# Substitutions at the interface of a nanobody and flavodoxin

The target was flavodoxin from bacteria: MSELEQKHLLIVYHSQSGRNERLAYAAYSAAIAAEPNVDVRLRRAAETGTRDVVWSDGLLLFFPENFGAIAGGMKDFLDRTFYPVLERNLIRPYAVFICAGNDGGNALSQFNRIAKGYLWRSVSEPIVVTGRPDEVVFQQARDLSTAFSTGLEMGVF

The starting binder was a nanobody (VHH): QVQLVESGGGLVQAGGSLRLSCAASGSDFSGYLMGWYRQAPGKQRELVAAIFGSGVTIYGDFVKGRFTISRGNAKNTVYLQMNSLSVEDTAVYYCAAINPYNREDRDYYWGQGTQVTVSS

Folding the sequences together gives this model.
């Protein structure tokens, strides 16, 4: 890939308690610092649509598990974008970060089922953490976004 | 002086397994992204897998769950478990390390490579 071709990373989050929001902001800050030539956008899921997915070269998603399911705000983003993205035959690398109260496993399972329909490619083992995020968890968010933005810049995805 | 030394390559039949190891010395690698790239003749070097000291992993598209990267307790050693190998996996495998948070030194450190040959 030419260094003149700018890559676009879209970070989409849904958060109610603020935990996933703070993790997404840490990831955003780390990606910008690591790869100044990658255009990184941070968006709430409710404010994100098909146009943003079309813009992106990769997606990094942060959301909680609510009532044993993928959080409604993230599900709504996926519902609204599914057919428009599929019609455009958009294949995108993605990674998932779930900060849940107790478990997160069902939210991940539901997300994985949906992502298969998009034909998107997972580039990382999903990260599922529980409880109040500590510095280890924030570092995982920073590492993930840094790895993703570096991979986009180098044309690995 | 930084040194990365690969081991574990060799000849294996299709469907078989290999485990690659990489030992890094000469610096503190706890904050580094470390991993494996591969290069077949006439092709560009491509990411196989990488892992941070925090345990965060990233995999190349072609891996499709067949390979697993891991990192030793001291974080100076990385391993690549390769299962369900096919002829298309034949390549020289290079260990690599980069400090992704040092904007002034973004070059990869590279090992000398270890040959993996998969026979049918």
């Amino acid at each position: 890939m030419s260094e003149l071709e700018q890559k676009h990373l879209l970070i989409v989050y849904h958060s109610q308690s603020g935990r996933n929001e703070r993790l997404a902001y840490a990831a955003y800050s780390a990606a910008i610092a690591a790869e100044p030539n990658v255009d990184v956008r941070l968006r709430r899921a409710a404010e994100t649509g098909t146009r943003d997915v079309v813009w992106s070269d990769g997606l990094l998603l942060f959301f909680p598990e609510n009532f044993g399911a993928i959080a409604g705000g993230m599900k709504d983003f996926l519902d609204r974008t599914f057919y428009p993205v599929l019609e455009r035959n958009l294949i995108r690398p993605y990674a998932v970060f779930i900060c849940a109260g107790n478990d997160g496993g069902n939210a991940l399972s539901q997300f994985n089922r949906i992502a298969k329909g998009y034909l998107w490619r997972s580039v990382s083992e999903p990260i599922v953490v529980t409880g109040r995020p500590d510095e280890v968890v924030f570092q995982q968010a920073r590492d993930l976004s840094t790895a993703f933005s570096t991979g986009l810049e180098m044309g690995v995805f | 002086q930084v040194q990365l030394v690969e081991s574990g390559g060799g000849l294996v039949q299709a469907g078989g397994s290999l485990r690659l190891s990489c030992a890094a010395s000469g610096s503190d690698f706890s904050g580094y992204l470390m991993g494996w790239y591969r290069q077949a003749p006439g092709k560009q070097r491509e990411l196989v897998a990488a892992i941070f000291g925090s345990g965060v992993t990233i995999y190349g598209d072609f891996v499709k769950g067949r390979f697993t990267i891991s990192r030793g307790n001291a974080k100076n050693t990385v391993y690549l478990q390769m299962n369900s190998l096919s002829v298309e996996d034949t390549a020289v495998y290079y260990c690599a390390a980069i400090n992704p948070y040092n904007r002034e030194d973004r070059d990869y450190y590279w090992g000398q490579g270890t040959q993996v040959t998969v026979s049918s």

Residues are numbered sequentially along each chain, without an antibody numbering scheme. The site centred on a helical stretch of the target from Q139 to M154. Binder F52, S54, V56 and I58 in CDR2 met this stretch, as did P100, Y101 and Y108 in CDR3. On one flank, binder T57, Y59 and D61 engaged the target segment from R121 to E125. On the other, binder R103 and R106 reached target residues A33 to P36.

All structures and outcomes were computed rather than measured, with each effect judged by comparing predicted interfaces. Every design was made from, and compared with, the best so far, called the incumbent.

## Design 1: Y101→W

Y101→W was predicted to underperform the incumbent by a wide margin. In CDR3, the tyrosine had hydrogen-bonded to target Q139 and D143 while resting against T146. Tryptophan is bulkier and lacks the hydroxyl, but the variant could not be placed reliably on the target, so the cause remained uncertain.

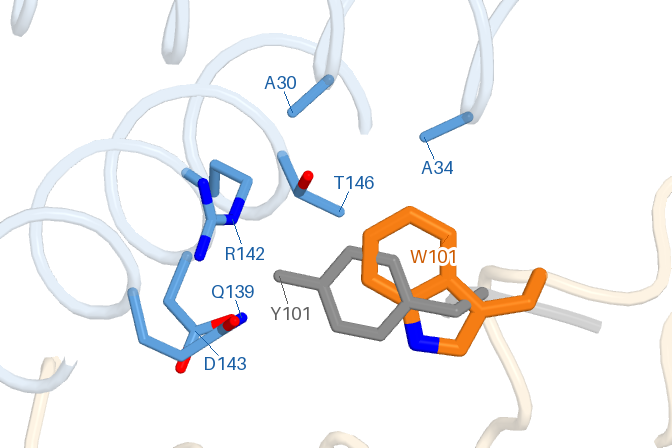
Binder Y101→W, with the old side chain in gray, the new one in orange and target residues, including Q139, D143 and T146, in blue. These views use one predicted model apiece and draw its polar contacts as dashes; the text counts only contacts that most of the models share.

## Design 2: Y101→T

Our model suggested that Y101→T left recognition of the target about the same. Threonine made no persistent contact, and binder Y59 also lost its hydrogen bond to target E125. The contacts did not explain why these losses cost so little. The starting design remained the incumbent.

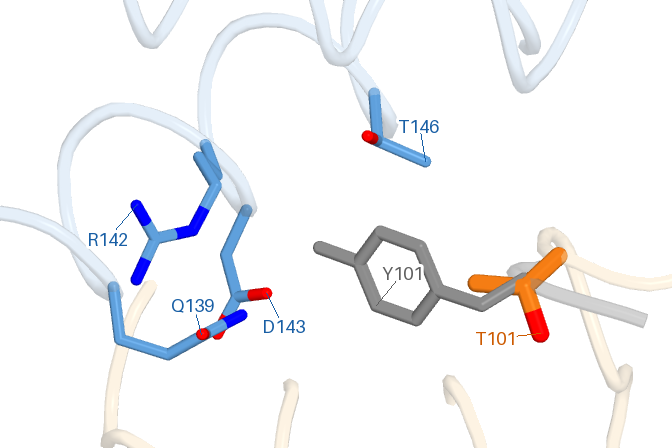
Binder Y101→T beside target Q139, R142, D143 and T146.

## Design 3: S54→T

In the modelled complex, S54→T was a strongly affinity-enhancing change. The CDR2 serine had formed a hydrogen bond to target D143. Threonine kept it, packed against target Q139 and Q140, and added a backbone hydrogen bond to Q140. Binder V56 gained contact with target I127, while binder F52 and P100 eased away from target T146.

Threonine retains a hydroxyl and adds a methyl group, which probably improved the fit against the helix. This design became the incumbent.

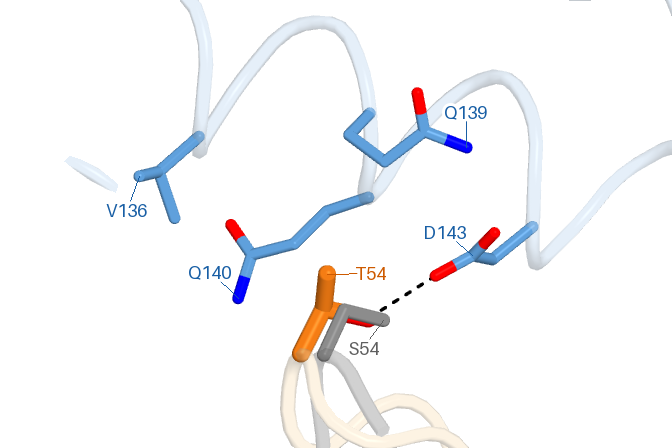
Binder S54→T with target V136, Q139, Q140 and D143.

## Design 4: F52→Y

Set against the incumbent, F52→Y fell short in the prediction. The CDR2 phenylalanine had lain against target D143 and A147. Tyrosine preserved both contacts and added a hydrogen bond to the backbone of A147. That bond may not have repaid the cost of removing a hydroxyl from water and fitting it against the helix.

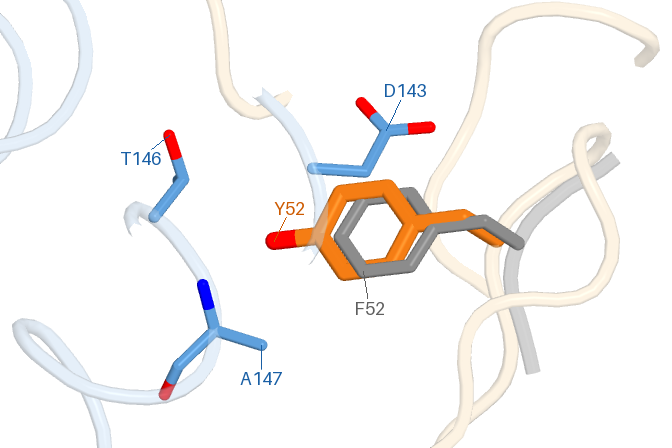
Binder F52→Y near target D143, T146 and A147.

## Design 5: T57→V

The model indicated that T57→V greatly hindered recognition. In the incumbent, this CDR2 threonine hydrogen-bonded to the backbone of target E125. Valine instead packed against E125 and made a backbone hydrogen bond to target S124. Binder Y37 gained contact with target M154, but binder T54 lost its hold on target Q140, and binder Y59 its hydrogen bond to E125.

Valine has nearly the shape of threonine, so the missing hydroxyl was the likely cause.

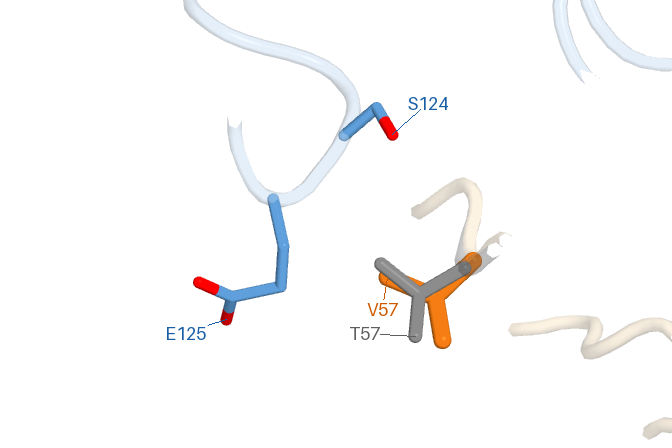
Binder T57→V alongside target S124 and E125.

## Design 6: V56→Y

For the binder in complex with flavodoxin, V56→Y was predicted to reduce affinity sharply. The CDR2 valine had nestled among target I127, Q140, D143 and L144. No dependable binding arrangement emerged with tyrosine, whose ring was plausibly too large for this partly hydrophobic space.

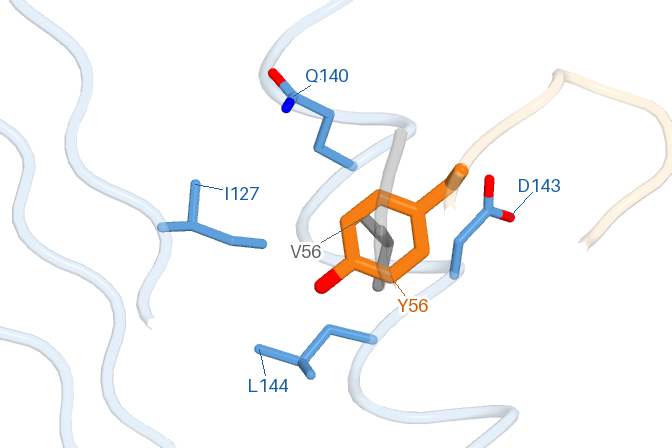
Binder V56→Y with target I127, Q140, D143 and L144.

## Design 7: T57→S

The computed standing of T57→S was far below that of the incumbent. Where threonine had bonded to the backbone of target E125, serine only grazed V123, S124 and E125. As with valine, binder T54 lost its contacts with target Q140, and binder Y59 its hydrogen bond to E125.

A hydroxyl alone was therefore not enough. The two substitutions together suggested that position 57 needed both the hydroxyl and the branched shape that helps orient it.

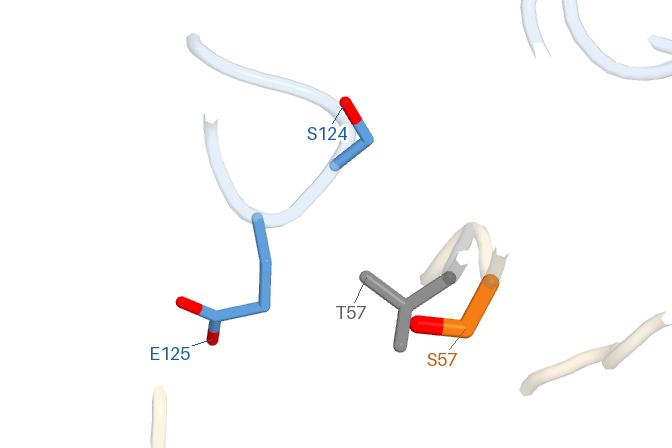
Binder T57→S next to target S124 and E125.

## Design 8: R103→G

According to our model, R103→G severely impaired recognition. The CDR3 arginine had leaned on P36 in a target loop, whereas the glycine variant had no trustworthy placement. Glycine removes the side chain and loosens the backbone, and either effect could have unsettled CDR3.

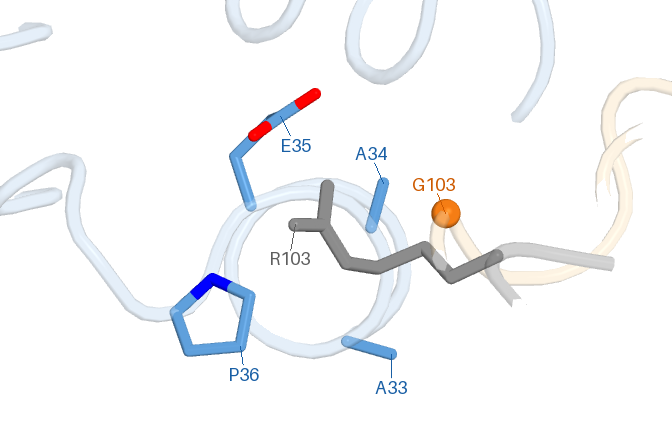
Binder R103→G, overlaid on the earlier design's pose, with target A33, A34, E35 and P36.

## Design 9: Y59→F

Within the complex, Y59→F was computed to enhance affinity. The CDR2 tyrosine had shared a backbone-to-backbone hydrogen bond with target V123, and had both bonded to and packed against target E125. Phenylalanine kept the backbone pairing, gave up the bond to E125 and lay against both S124 and E125.

The ring and backbone thus seemed to matter more than the hydroxyl, perhaps because water can satisfy a glutamate equally well. The new incumbent carried T54 and F59.

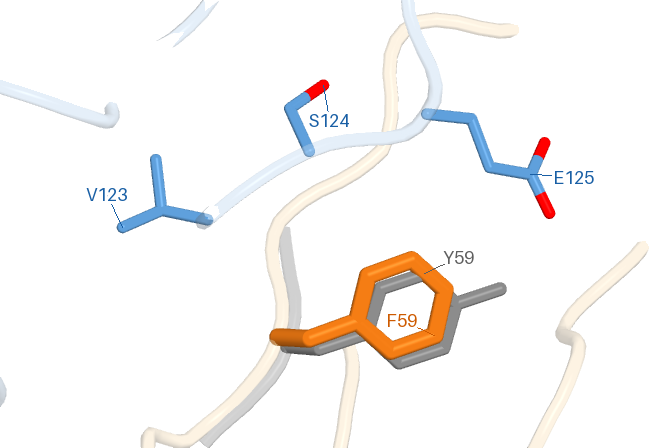
Binder Y59→F beside target V123, S124 and E125.

## Design 10: F52→R

F52→R was predicted to trail the incumbent badly. Phenylalanine had packed against target D143 and A147, but arginine gave no reliable complex. Although a nearby aspartate might seem to invite a positive charge, this surface apparently preferred a nonpolar ring.

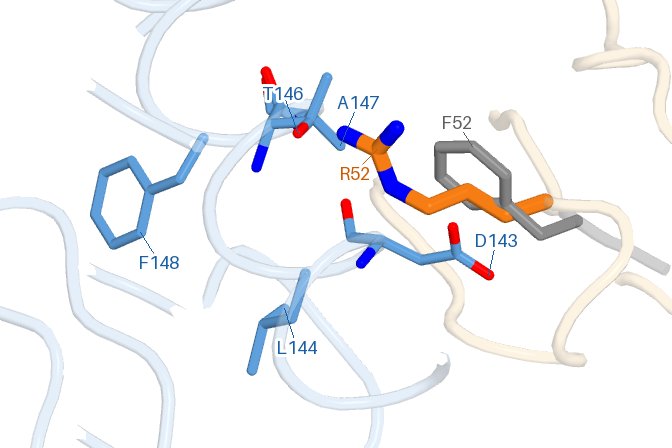
Binder F52→R, superimposed on the earlier design's pose, with target D143, L144, T146, A147 and F148.

## Design 11: Y101→F

Our model suggested that Y101→F greatly weakened recognition. Phenylalanine still rested on target T146, but the tyrosine's hydrogen bonds to target Q139 and D143, including one to the D143 backbone, disappeared.

Threonine had been tolerated without such bonds, though in an earlier incumbent. One possible reading is that a large ring here must offer a well-placed partner to the polar groups it covers, whereas a small residue leaves them open to water.

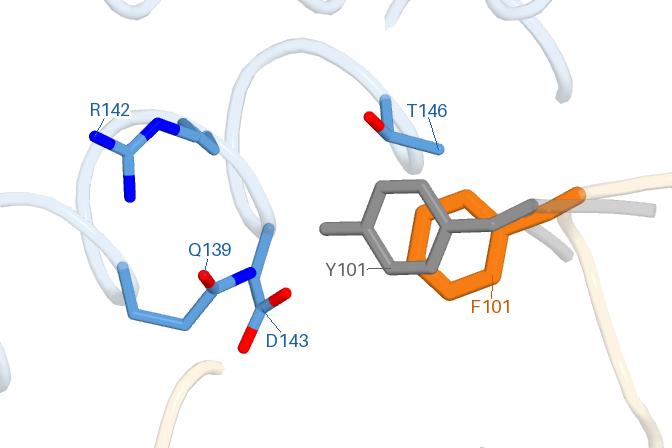
Binder Y101→F with target Q139, R142, D143 and T146.

## Design 12: T54→Q

For the nanobody paired with its target, T54→Q brought a large predicted loss of affinity. Threonine had fitted against target Q139 and Q140 and bonded to Q140 and D143. The glutamine variant could not be positioned with confidence. Its longer side chain may have overshot a space that accommodated serine and suited threonine better.

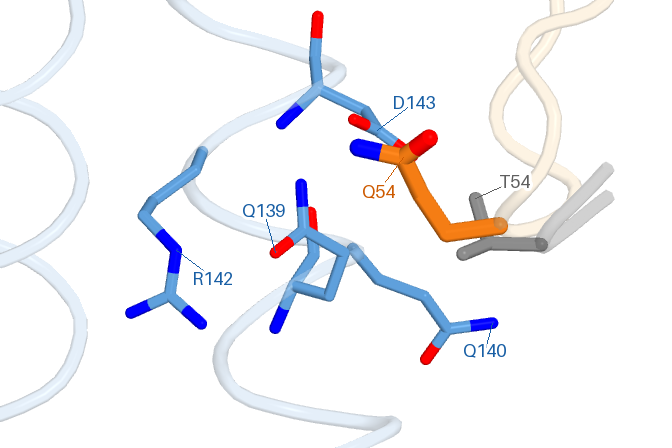
Binder T54→Q, laid over the earlier design's pose, with target Q139, Q140, R142 and D143.

## Design 13: P100→L

P100→L was predicted to outperform the incumbent. The CDR3 proline had only brushed target T146, whereas leucine packed against it. The longer hydrophobic side chain probably bridged the gap to the helix, restoring a contact that had faded with S54→T. L100 was carried forward with T54 and F59.

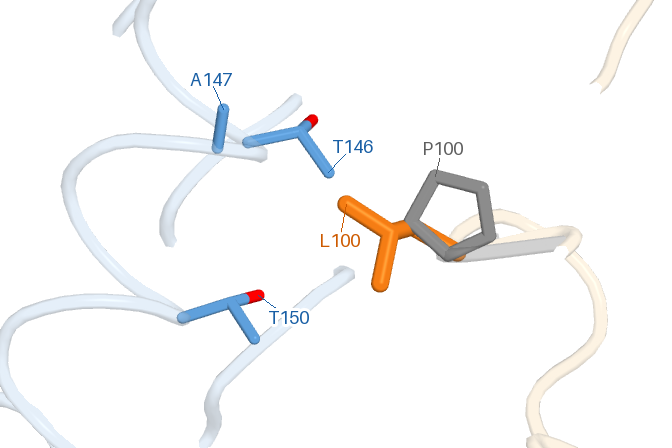
Binder P100→L near target T146, A147 and T150.

## Design 14: F52→Y

In this new background, the model indicated that F52→Y hindered recognition. Phenylalanine had contacted target D143 and A147, but tyrosine retained only D143. Together with the earlier result, this supported the inference that a hydroxyl was unwelcome at the tip of this ring.

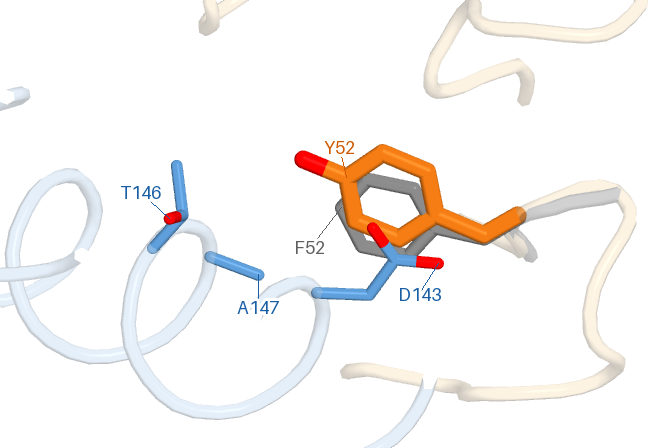
Binder F52→Y beside target D143, T146 and A147.

## Design 15: F52→K

F52→K was a strongly affinity-reducing change in the prediction. The ring's packing against target D143 and A147 gave way to an uncertain binding arrangement. Like arginine, lysine is flexible and charged, and it was probably a poor replacement for a flat hydrophobic surface.

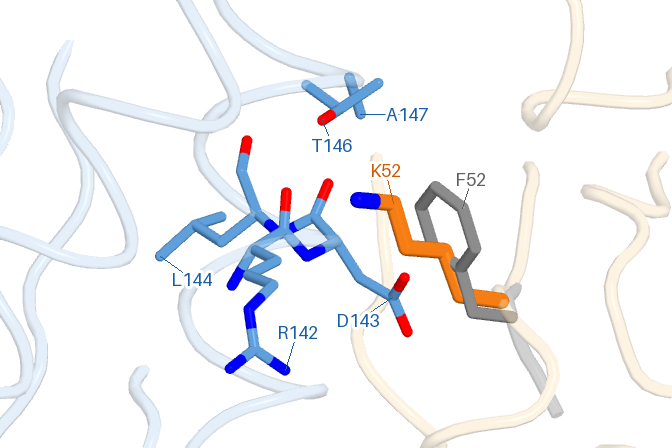
Binder F52→K, overlaid on the earlier design's pose, with target R142, D143, L144, T146 and A147.

## Design 16: Y108→V

Y108→V was predicted roughly to match the incumbent. By this stage the CDR3 tyrosine made only a glancing contact with target M154, and valine made no lasting one. There was apparently little to lose, and the incumbent kept Y108.

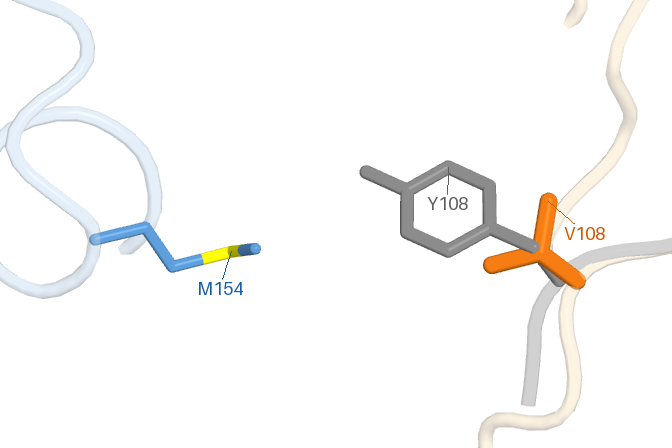
Binder Y108→V with target M154.

## Design 17: F52→H

Our model suggested that F52→H severely hindered recognition. Phenylalanine had rested on target D143 and A147, while histidine yielded no credible placement. Its smaller, more polar ring implied that aromatic character alone did not satisfy this position.

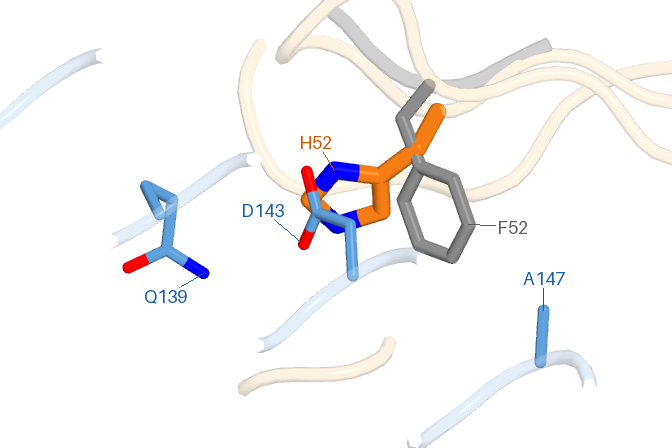
Binder F52→H, superimposed on the earlier design's pose, with target Q139, D143 and A147.

## The final design

The best overall was design 13, which combined S54→T, Y59→F and P100→L. It ranked far above the start, and its interface was predicted with confidence.

Its sequence was: QVQLVESGGGLVQAGGSLRLSCAASGSDFSGYLMGWYRQAPGKQRELVAAIFGTGVTIFGDFVKGRFTISRGNAKNTVYLQMNSLSVEDTAVYYCAAINLYNREDRDYYWGQGTQVTVSS

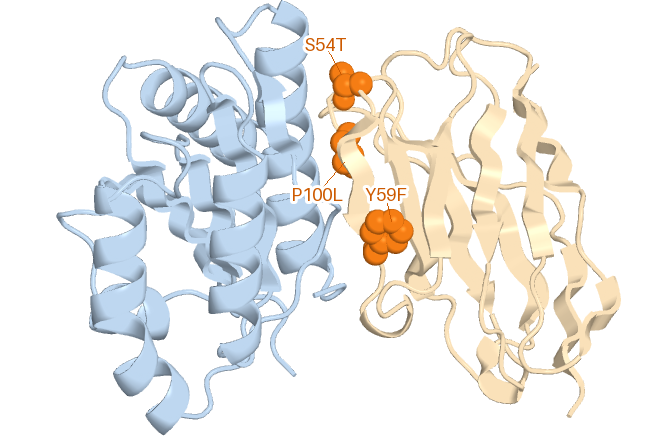
The whole final complex, with the target in pale blue, the binder in pale orange and the side chains that differ from the start as orange spheres.

## What this target wants from a binder

The predictions favored close packing around target D143, with selected hydrogen bonds. In the binder this meant a nonpolar ring at F52, a small branched side chain with a hydroxyl at T54, a compact hydrophobic residue at V56, and enough reach at L100 to meet target T146. Tyrosine, bonding to target Q139 and D143, was the preferred ring at binder position 101, although threonine was tolerated in the starting design.

Along target V123 to E125, the predictions favored threonine at binder position 57 and phenylalanine at 59. Beside target P36, they preferred binder R103 to glycine, while position 108 accepted valine. Binder L47 and I58 supplied hydrophobic contacts, and binder D61 and R106 formed salt bridges with target R121 and E35 respectively, but these positions were not varied.

The changes to avoid, on these predictions, were polar or charged residues at binder position 52, a long side chain at 54, a bulky ring at 56, loss of either the hydroxyl or the branch at 57, phenylalanine or tryptophan at 101, and glycine at 103.